# Nanobody substitutions against an archaeal Lrp/AsnC family regulator

The target is an Lrp/AsnC family transcriptional regulator from a Thermoprotei archaeon, possibly one domain of it: MVEAYIHIRVETGKGPEVIKQLRALPEVKEVHPVTGPYDIIAKIEVTNTKALTELLVTKMHKIEGIRDTTTSIILD

The starting binder is a nanobody: EVQLVESGGGLVRAGGSLRLSCAASLRVFSSRSLAAGWFRQDPGKEREFVAAIDGADGATSYPDSVKGRFTISKDNARNAVYLQMNNLKPEDTAVYYCAVGAIASSDAEDYAYWGQGTQVTVSS

Predicted structure:
Amino acid sequence: MVEAYIHIRVETGKGPEVIKQLRALPEVKEVHPVTGPYDIIAKIEVTNTKALTELLVTKMHKIEGIRDTTTSIILD
Amino acid sequence: EVQLVESGGGLVRAGGSLRLSCAASLRVFSSRSLAAGWFRQDPGKEREFVAAIDGADGATSYPDSVKGRFTISKDNARNAVYLQMNNLKPEDTAVYYCAVGAIASSDAEDYAYWGQGTQVTVSS
Repeated sequence: MVEAYIHIRVETGKGPEVIKQLRALPEVKEVHPVTGPYDIIAKIEVTNTKALTELLVTKMHKIEGIRDTTTSIILD
Repeated sequence: EVQLVESGGGLVRAGGSLRLSCAASLRVFSSRSLAAGWFRQDPGKEREFVAAIDGADGATSYPDSVKGRFTISKDNARNAVYLQMNNLKPEDTAVYYCAVGAIASSDAEDYAYWGQGTQVTVSS
């Protein structure tokens, strides 16, 4: 089991649509709009690091309105 | 579907230099969430770690066998990763593979997508 936070920047006005799509993904456990340099933080759970890569490439890539993501893997 | 294609391999004399490129079919290397690695393989052996670069902070790592001679870099705008190989030695002869994963790792099992490989041959 691998847990991670994904920090997300979105295009202006796209936040609500992106949040809705993120919450629909089974790997995504929490989604919150946030202040600071990022617009949204999501917590995800996947089986291993390969599955994390697949989520990022195949599912996150398909969400219109995401400008950039940064992923922090939880080590504990 | 993600496809990785290496290029820039070939025949070079010892002491020479080559620059390998790895291009991706999707926005893989332009993402700060994804790491890249280079591995190499001699026939009959397991893949050997050569270089890795982290997606978020750009931190790099190398085994002692190539440290100081090889440099991995990432060009987000071109969606590409490079391996600059200087002062090449005959023992650097191998097929070189690029790879993508969620973490910059020396363990090949941590990478989800791999290229087809490019041959590098270093002659005396």

The target site pairs a helical surface, including T49, L52, T53, L56, V57 and H61, with a strand carrying T69, T70, T71 and I73. The binder's CDR1 loop initially reaches both, while CDR3 sits mainly on the helical side. Numbering is sequential along each chain and follows no antibody scheme.

All structures are predictions, and every binding outcome is computed from them, not measured. Each variant is made from, and compared with, the best design so far, called the working design.

## A56N

What happens when binder A56, a CDR2 residue that grazes target T70, becomes asparagine?

The variant is predicted to bind more tightly and becomes the working design. N56 hydrogen-bonds to the backbone of target T71, which a methyl side chain cannot do. Binder R27 also gains a bond to target H61, while binder D110 loses one to target T49, so the benefit may not be purely local.

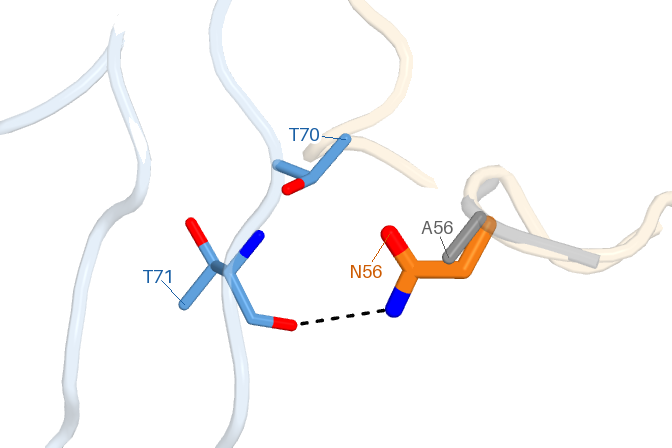
Binder A56N beside target T70 and T71, with the old side chain gray, the new one orange and target residues blue. In every panel, a dashed line is a polar contact in that particular model; some don't hold up in repeat predictions, and the text doesn't count them.

## R27K, S30T, S33T and A102S

How do four conservative substitutions fare together? Binder R27 bonds to target H61, S30 skims target D68, S33 bonds along target T69 to T71, and A102 meets target L52 and T53.

Predicted affinity falls, and the working design stays. S102 adds hydrogen bonds to target T53, but K27 and T30 make no lasting contact, and T33 keeps only a bond to the target T71 backbone. The CDR1 losses probably outweigh the additions.

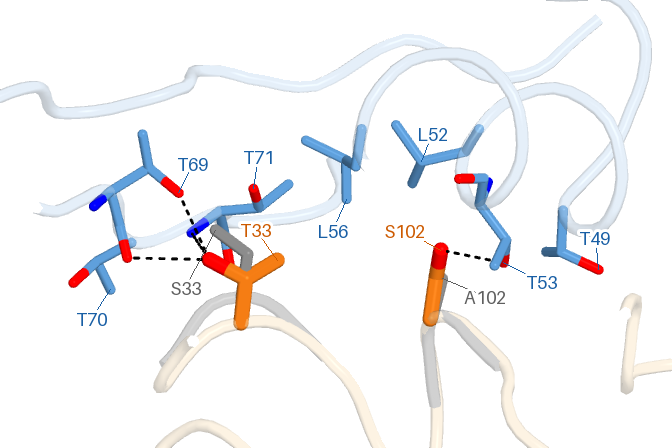
Binder S33T and A102S with target L52, T53, L56 and T69 to T71.

## L34N

What does asparagine do in place of binder L34, which rests against target T53 and L56?

Predicted binding is reduced, and the variant cannot be placed reliably on the target. A polar amide probably suits this greasy surface poorly, and L34 stays.

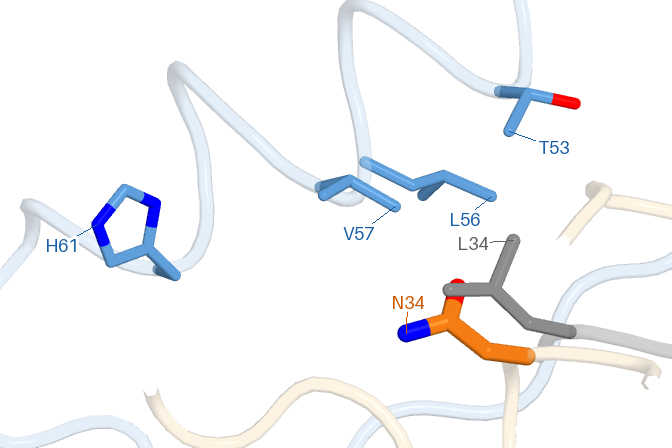
Binder L34N near target T53, L56, V57 and H61.

## S31D

Binder S31 hydrogen-bonds to target H61 and T69. What follows when it becomes aspartate?

The result is a large predicted gain, and D31 is carried forward. It lies against target L56 and T69 and bonds to T69 and T71, whose hydroxyls are good partners for a carboxylate. The loop also appears to resettle: binder S30 gains a backbone bond to target T69 as binder S33 loses its own.

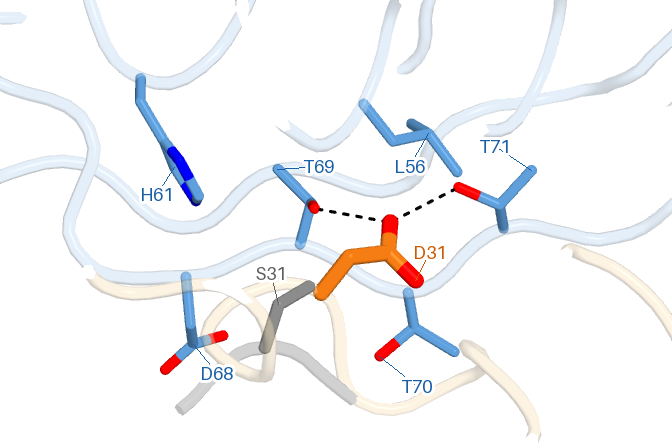
Binder S31D among target L56, H61, T69 and T71.

## S30A and D31S

Binder S30 pairs backbone to backbone with target T69, and D31 bonds to target T69 and T71. What if they become alanine and serine?

Predicted affinity falls sharply, and neither is kept. A30 only brushes target D68, and S31 bonds to target T69 alone. Since this undoes the aspartate's earlier gain, position 31 is the likelier cause.

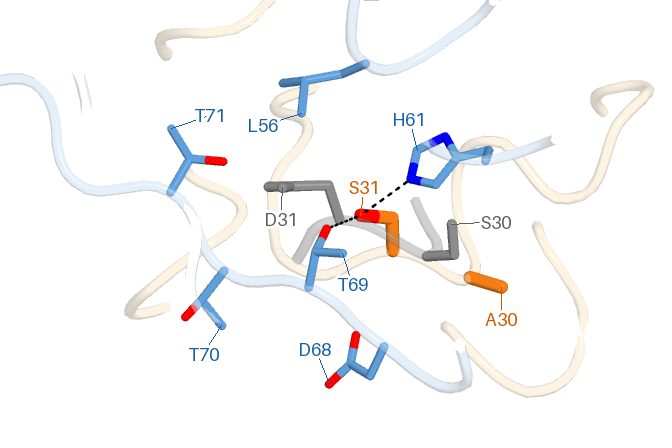
Binder D31S and S30A with target L56 and D68 to T71.

## L26K and S30R

What comes of two positive charges, replacing binder L26 at the edge of target H61 and binder S30 on the target T69 backbone?

The pair is predicted to be advantageous and joins the working design. K26 remains peripheral. R30 keeps the backbone pairing, stretches over target H61 and I66 to D68, and bonds to the backbones of target M60 and I66. That reach may help, but neither substitution is tested alone.

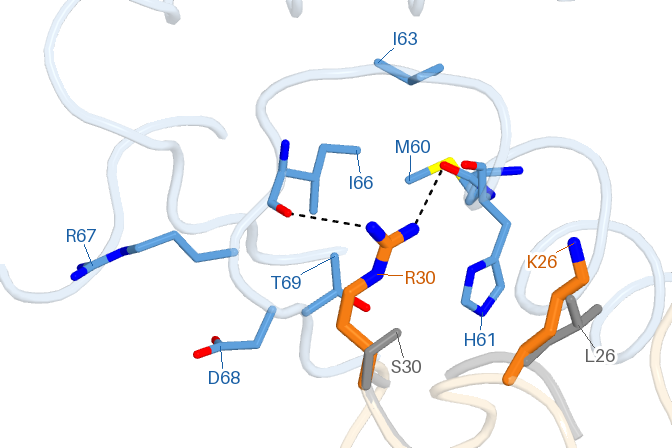
Binder S30R and L26K near target M60, H61 and I66 to T69.

## I103W

Binder I103 in CDR3 leans on target T49. How does tryptophan fare there?

This variant is predicted to bind much more weakly and is dropped. W103 hardly reaches target T49, and neighboring binder A102 loses target L52. The large ring probably keeps the loop from seating closely.

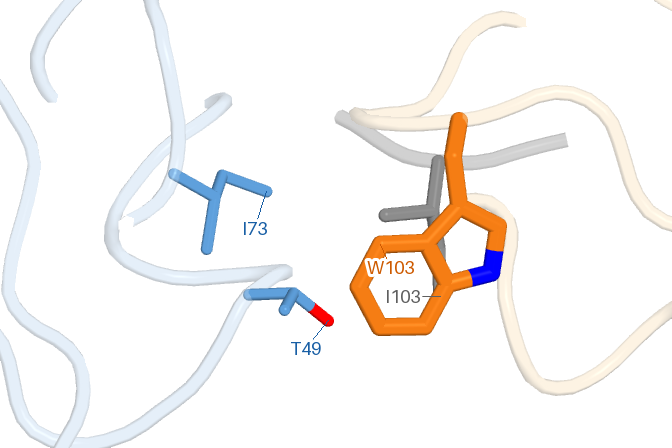
Binder I103W with target T49 and I73.

## D31N and D110G

What is the effect of removing two carboxylates? Binder D31 contacts target L56 and T69 to T71, while D110 only skirts target T49.

There is a large predicted loss, so both aspartates stay. N31 still bonds to target T69 and T71 but loses the close packing, and G110 makes no stable contact. A neutral amide may accept those bonds less strongly, though the glycine could also unsettle CDR3.

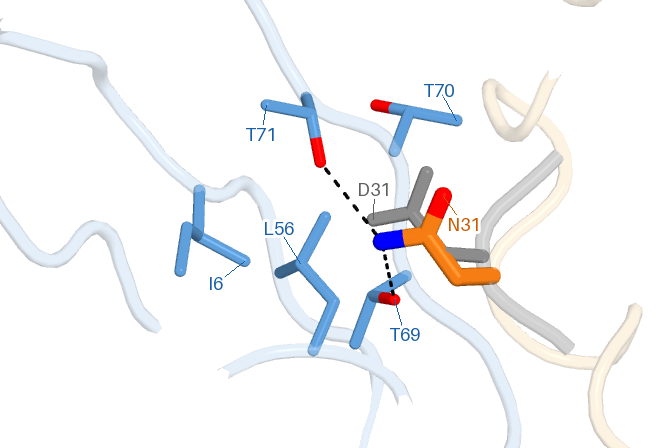
Binder D31N with target L56 and T69 to T71.

## V28I, G101F, I103P and D110E

Binder V28 sits against target V57 and I103 against target T49, while G101 and D110 lightly touch target T53 and T49, respectively. What happens when all four change?

The combination is predicted to be severely damaging and is set aside. I28 keeps target V57, F101 adds little, P103 shifts to faint contact with target T71 and I73, and E110 has no steady partner. Proline or the aromatic ring may distort CDR3, but their effects cannot be separated.

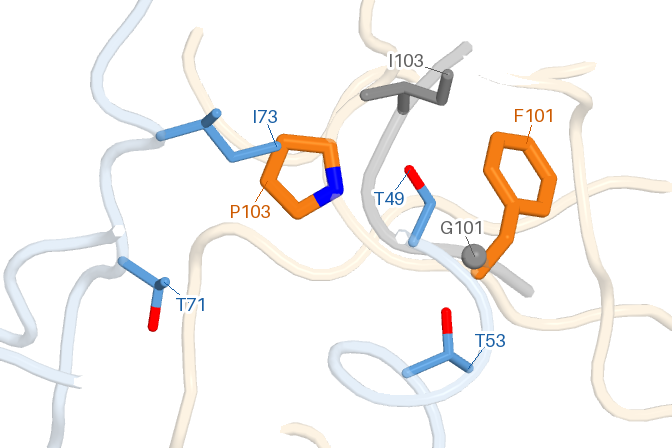
Binder I103P and G101F with target T49, T53, T71 and I73.

## V28I, R30A, G101R and I103V

How does this set fare? Binder V28 meets target V57, R30 spans target M60, H61 and I66 to T69, G101 grazes target T53, and I103 meets target T49.

Predicted binding is improved, and all four enter the working design. I28 and V103 keep their partners, R101 stays peripheral, and A30 retains just the backbone bond to target T69. Elsewhere, binder R27, L34 and A102 gain target I66, V57 and T53, respectively. No single substitution can be credited, but the many contacts of R30 appear dispensable.

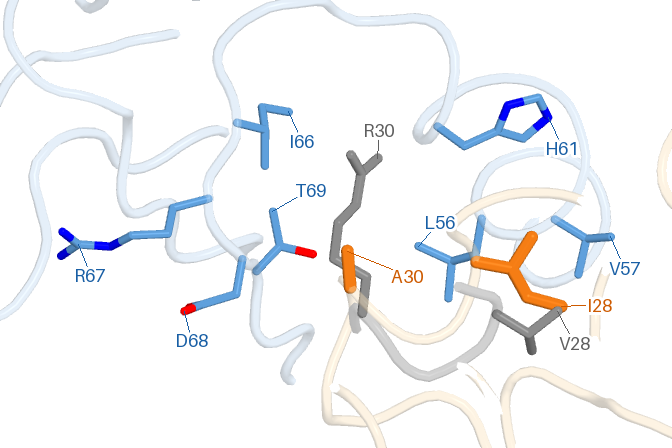
Binder R30A and V28I with target V57, H61 and I66 to T69.

## R27L and L34F

Binder R27 bonds to the backbones of target I66 and R67, and L34 covers target L56 and V57. What do leucine and phenylalanine do in their places?

Predicted affinity drops steeply, with no dependable bound structure, and the pair is discarded. Leucine's side chain cannot hydrogen-bond, and phenylalanine may crowd the helix. Either could be responsible.

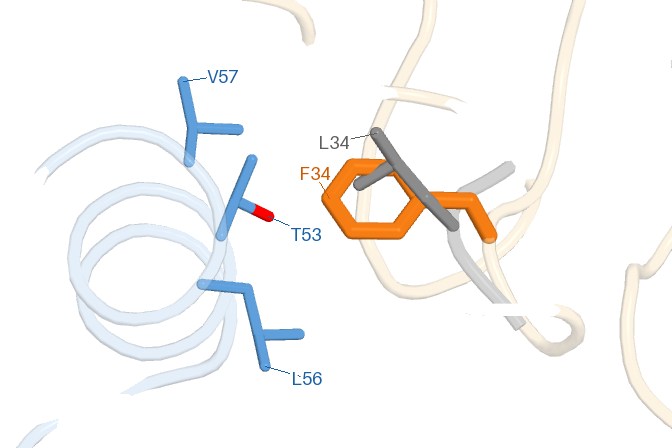
Binder L34F near target T53, L56 and V57.

## R101F

Binder R101 makes only glancing contact with target T49 and T53. What changes with phenylalanine?

Predicted binding is greatly reduced, so R101 stays. F101 does press against target T49, K50 and T53, but binder V103 loses target T49 and binder R27 loses its bond to target I66. The ring may gain its contacts by displacing the rest of the binder.

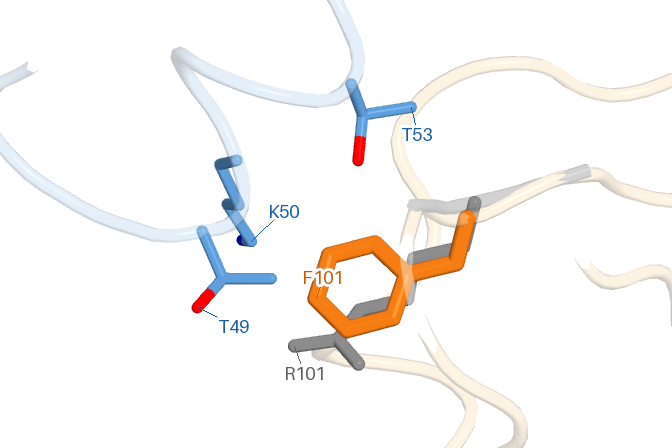
Binder R101F with target T49, K50 and T53.

## A30P and A102R

What if both alanines are replaced? Binder A30 pairs with the target T69 backbone, and A102 nestles against target L52 and T53.

The variant is predicted to bind far more weakly, has no trustworthy placement and is not kept. Proline lacks the backbone NH that strand pairing can require, and arginine is probably too large for the space at 102. Either may suffice.

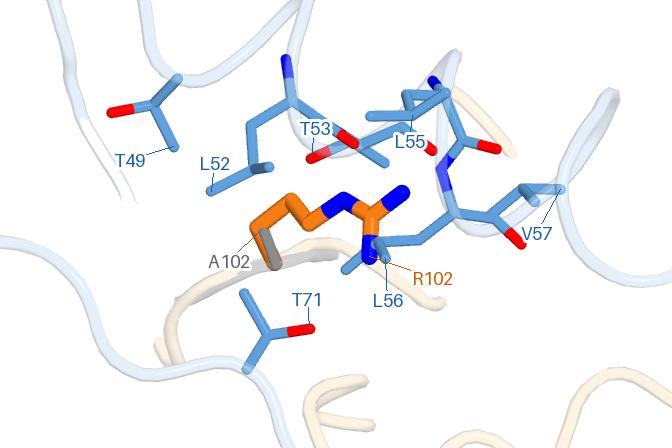
Binder A102R near target L52, T53 and L56, with the variant laid onto the earlier design's pose.

## L34I

Does side-chain shape matter at binder L34, which contacts target L56 and V57?

Predicted affinity falls with isoleucine, and leucine is retained. I34 keeps target L56 but loses V57. The two residues are similarly hydrophobic, so branching nearer the backbone is the likely problem.

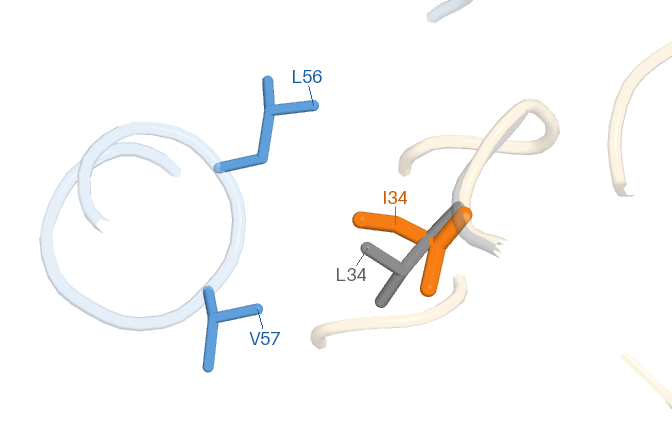
Binder L34I with target L56 and V57.

## L34R

What about arginine in place of binder L34, over the same target L56 and V57?

The predicted loss is large, the binding position becomes uncertain, and L34 stays. Burying a charge against two hydrocarbon side chains is probably costly.

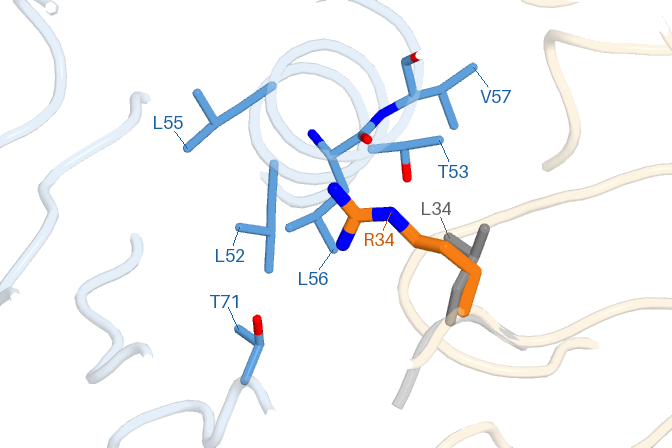
Binder L34R near target L56 and V57, with the variant laid onto the earlier design's pose.

## R101L

How does leucine compare with binder R101 at the fringe of target T49 and T53?

It is predicted to be highly damaging and is rejected. L101 settles against target T53, while binder V103 and R27 lose the same contacts as with phenylalanine. A bulky hydrophobic group here seems to pull the interface out of position.

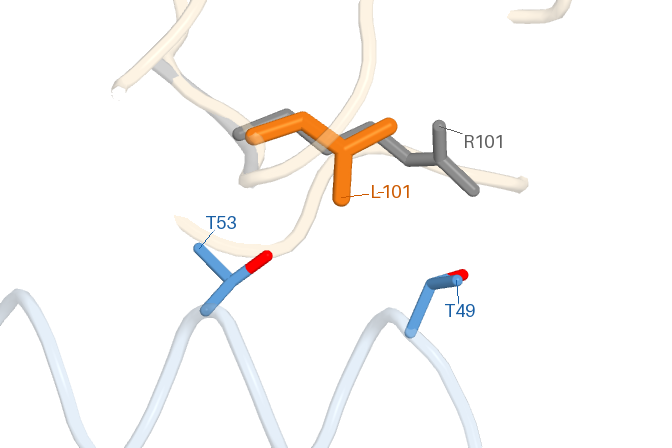
Binder R101L with target T49 and T53.

## K26R and I28T

Binder K26 now lies against target H61, and I28 against target V57. What follows from arginine and threonine?

Predicted affinity falls a long way, and both are dropped. R26 only brushes target H61, T28 has no lasting contact, and binder L34 loses target L56. A hydroxyl at 28 may disrupt the hydrophobic cluster, though R26 could contribute.

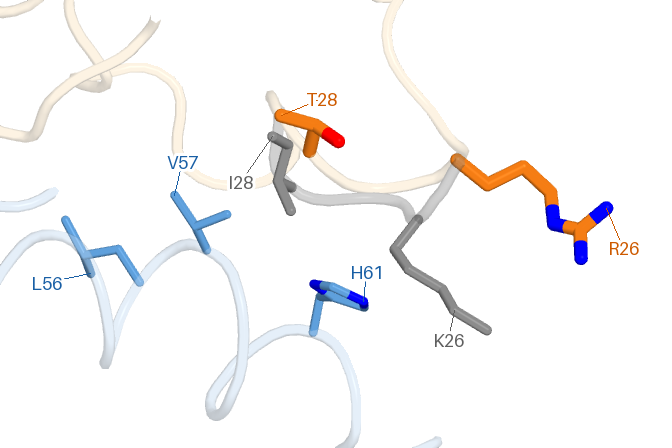
Binder I28T and K26R with target L56, V57 and H61.

## V100N

Binder V100 makes slight contact with target T53 and V57. What does asparagine do there?

Predicted binding is much reduced, so valine stays. N100 touches the same residues just as lightly, which does not explain the loss. Binder V2, K26 and R27 lose contacts while binder F29 gains some, suggesting that V100 supports the arrangement of the loops.

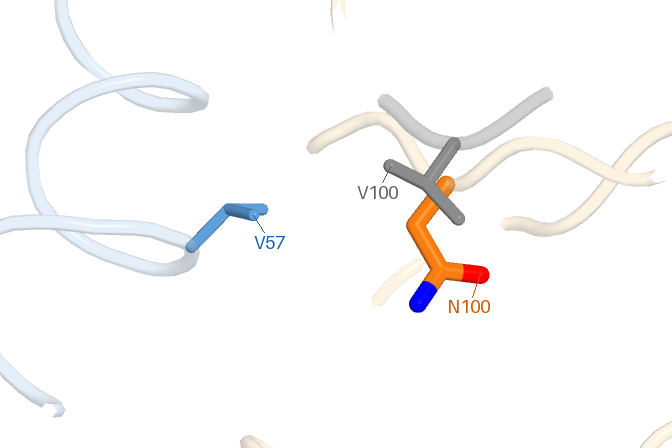
Binder V100N near target V57.

## V103I

Binder V103 rests on target T49. What does restoring isoleucine do?

The substitution is predicted to be tolerated, with binding essentially unchanged, and the working design keeps valine. I103 holds target T49 and adds I73 without evident benefit. This suggests that I103V contributed little to the earlier group's gain.

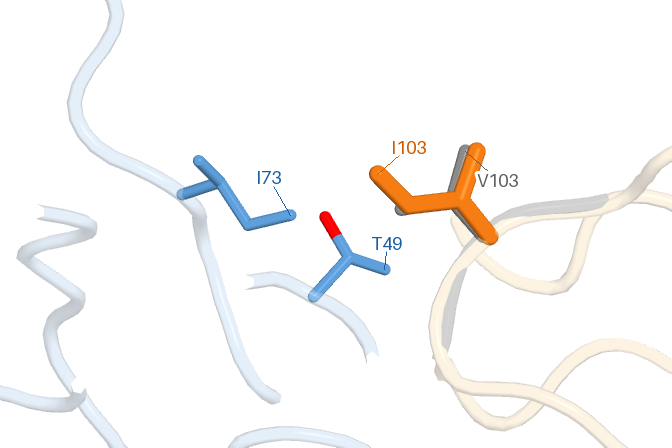
Binder V103I with target T49 and I73.

## The overall best design

The best design carries L26K, V28I, S30A, S31D, A56N, G101R and I103V. It has a confidently modelled interface and is predicted to bind much more tightly than the start.

Its sequence is: EVQLVESGGGLVRAGGSLRLSCAASKRIFADRSLAAGWFRQDPGKEREFVAAIDGNDGATSYPDSVKGRFTISKDNARNAVYLQMNNLKPEDTAVYYCAVRAVASSDAEDYAYWGQGTQVTVSS

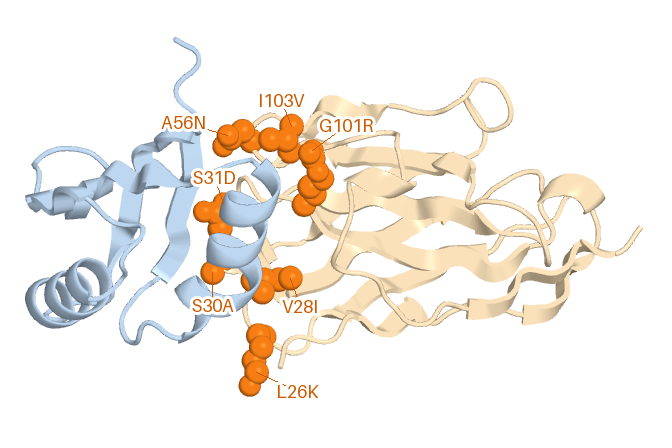
The whole final complex, with the target pale blue, the binder pale orange and side chains that differ from the start as orange spheres.

## What this target wants

Along the target strand, the predictions favor hydrogen bonding from CDR1. Binder D31, the clearest single gain, engages target T69 and T71. Binder S33 bonds to the target T71 backbone, R27 to the backbones of target I66 and R67, and positions 30 and 32 pair with target T69. Alanine is enough at 30.

Over target L56 and V57, they favor aliphatic side chains: leucine specifically at binder 34, and valine or isoleucine at 28. Binder V2 and Y113 also cover target V57. Near target T49 to T53, they favor a compact CDR3, with alanine at 102, valine or isoleucine at 103 and valine at 100.

They disfavor polar or charged residues at binder 34, asparagine at 100, bulky hydrophobic residues at 101 and tryptophan at 103. Proline at 30 or 103 and arginine at 102 are suspect, though tried only in combinations. Extra contacts alone are a poor guide, since several variants add them and are still predicted to bind more weakly.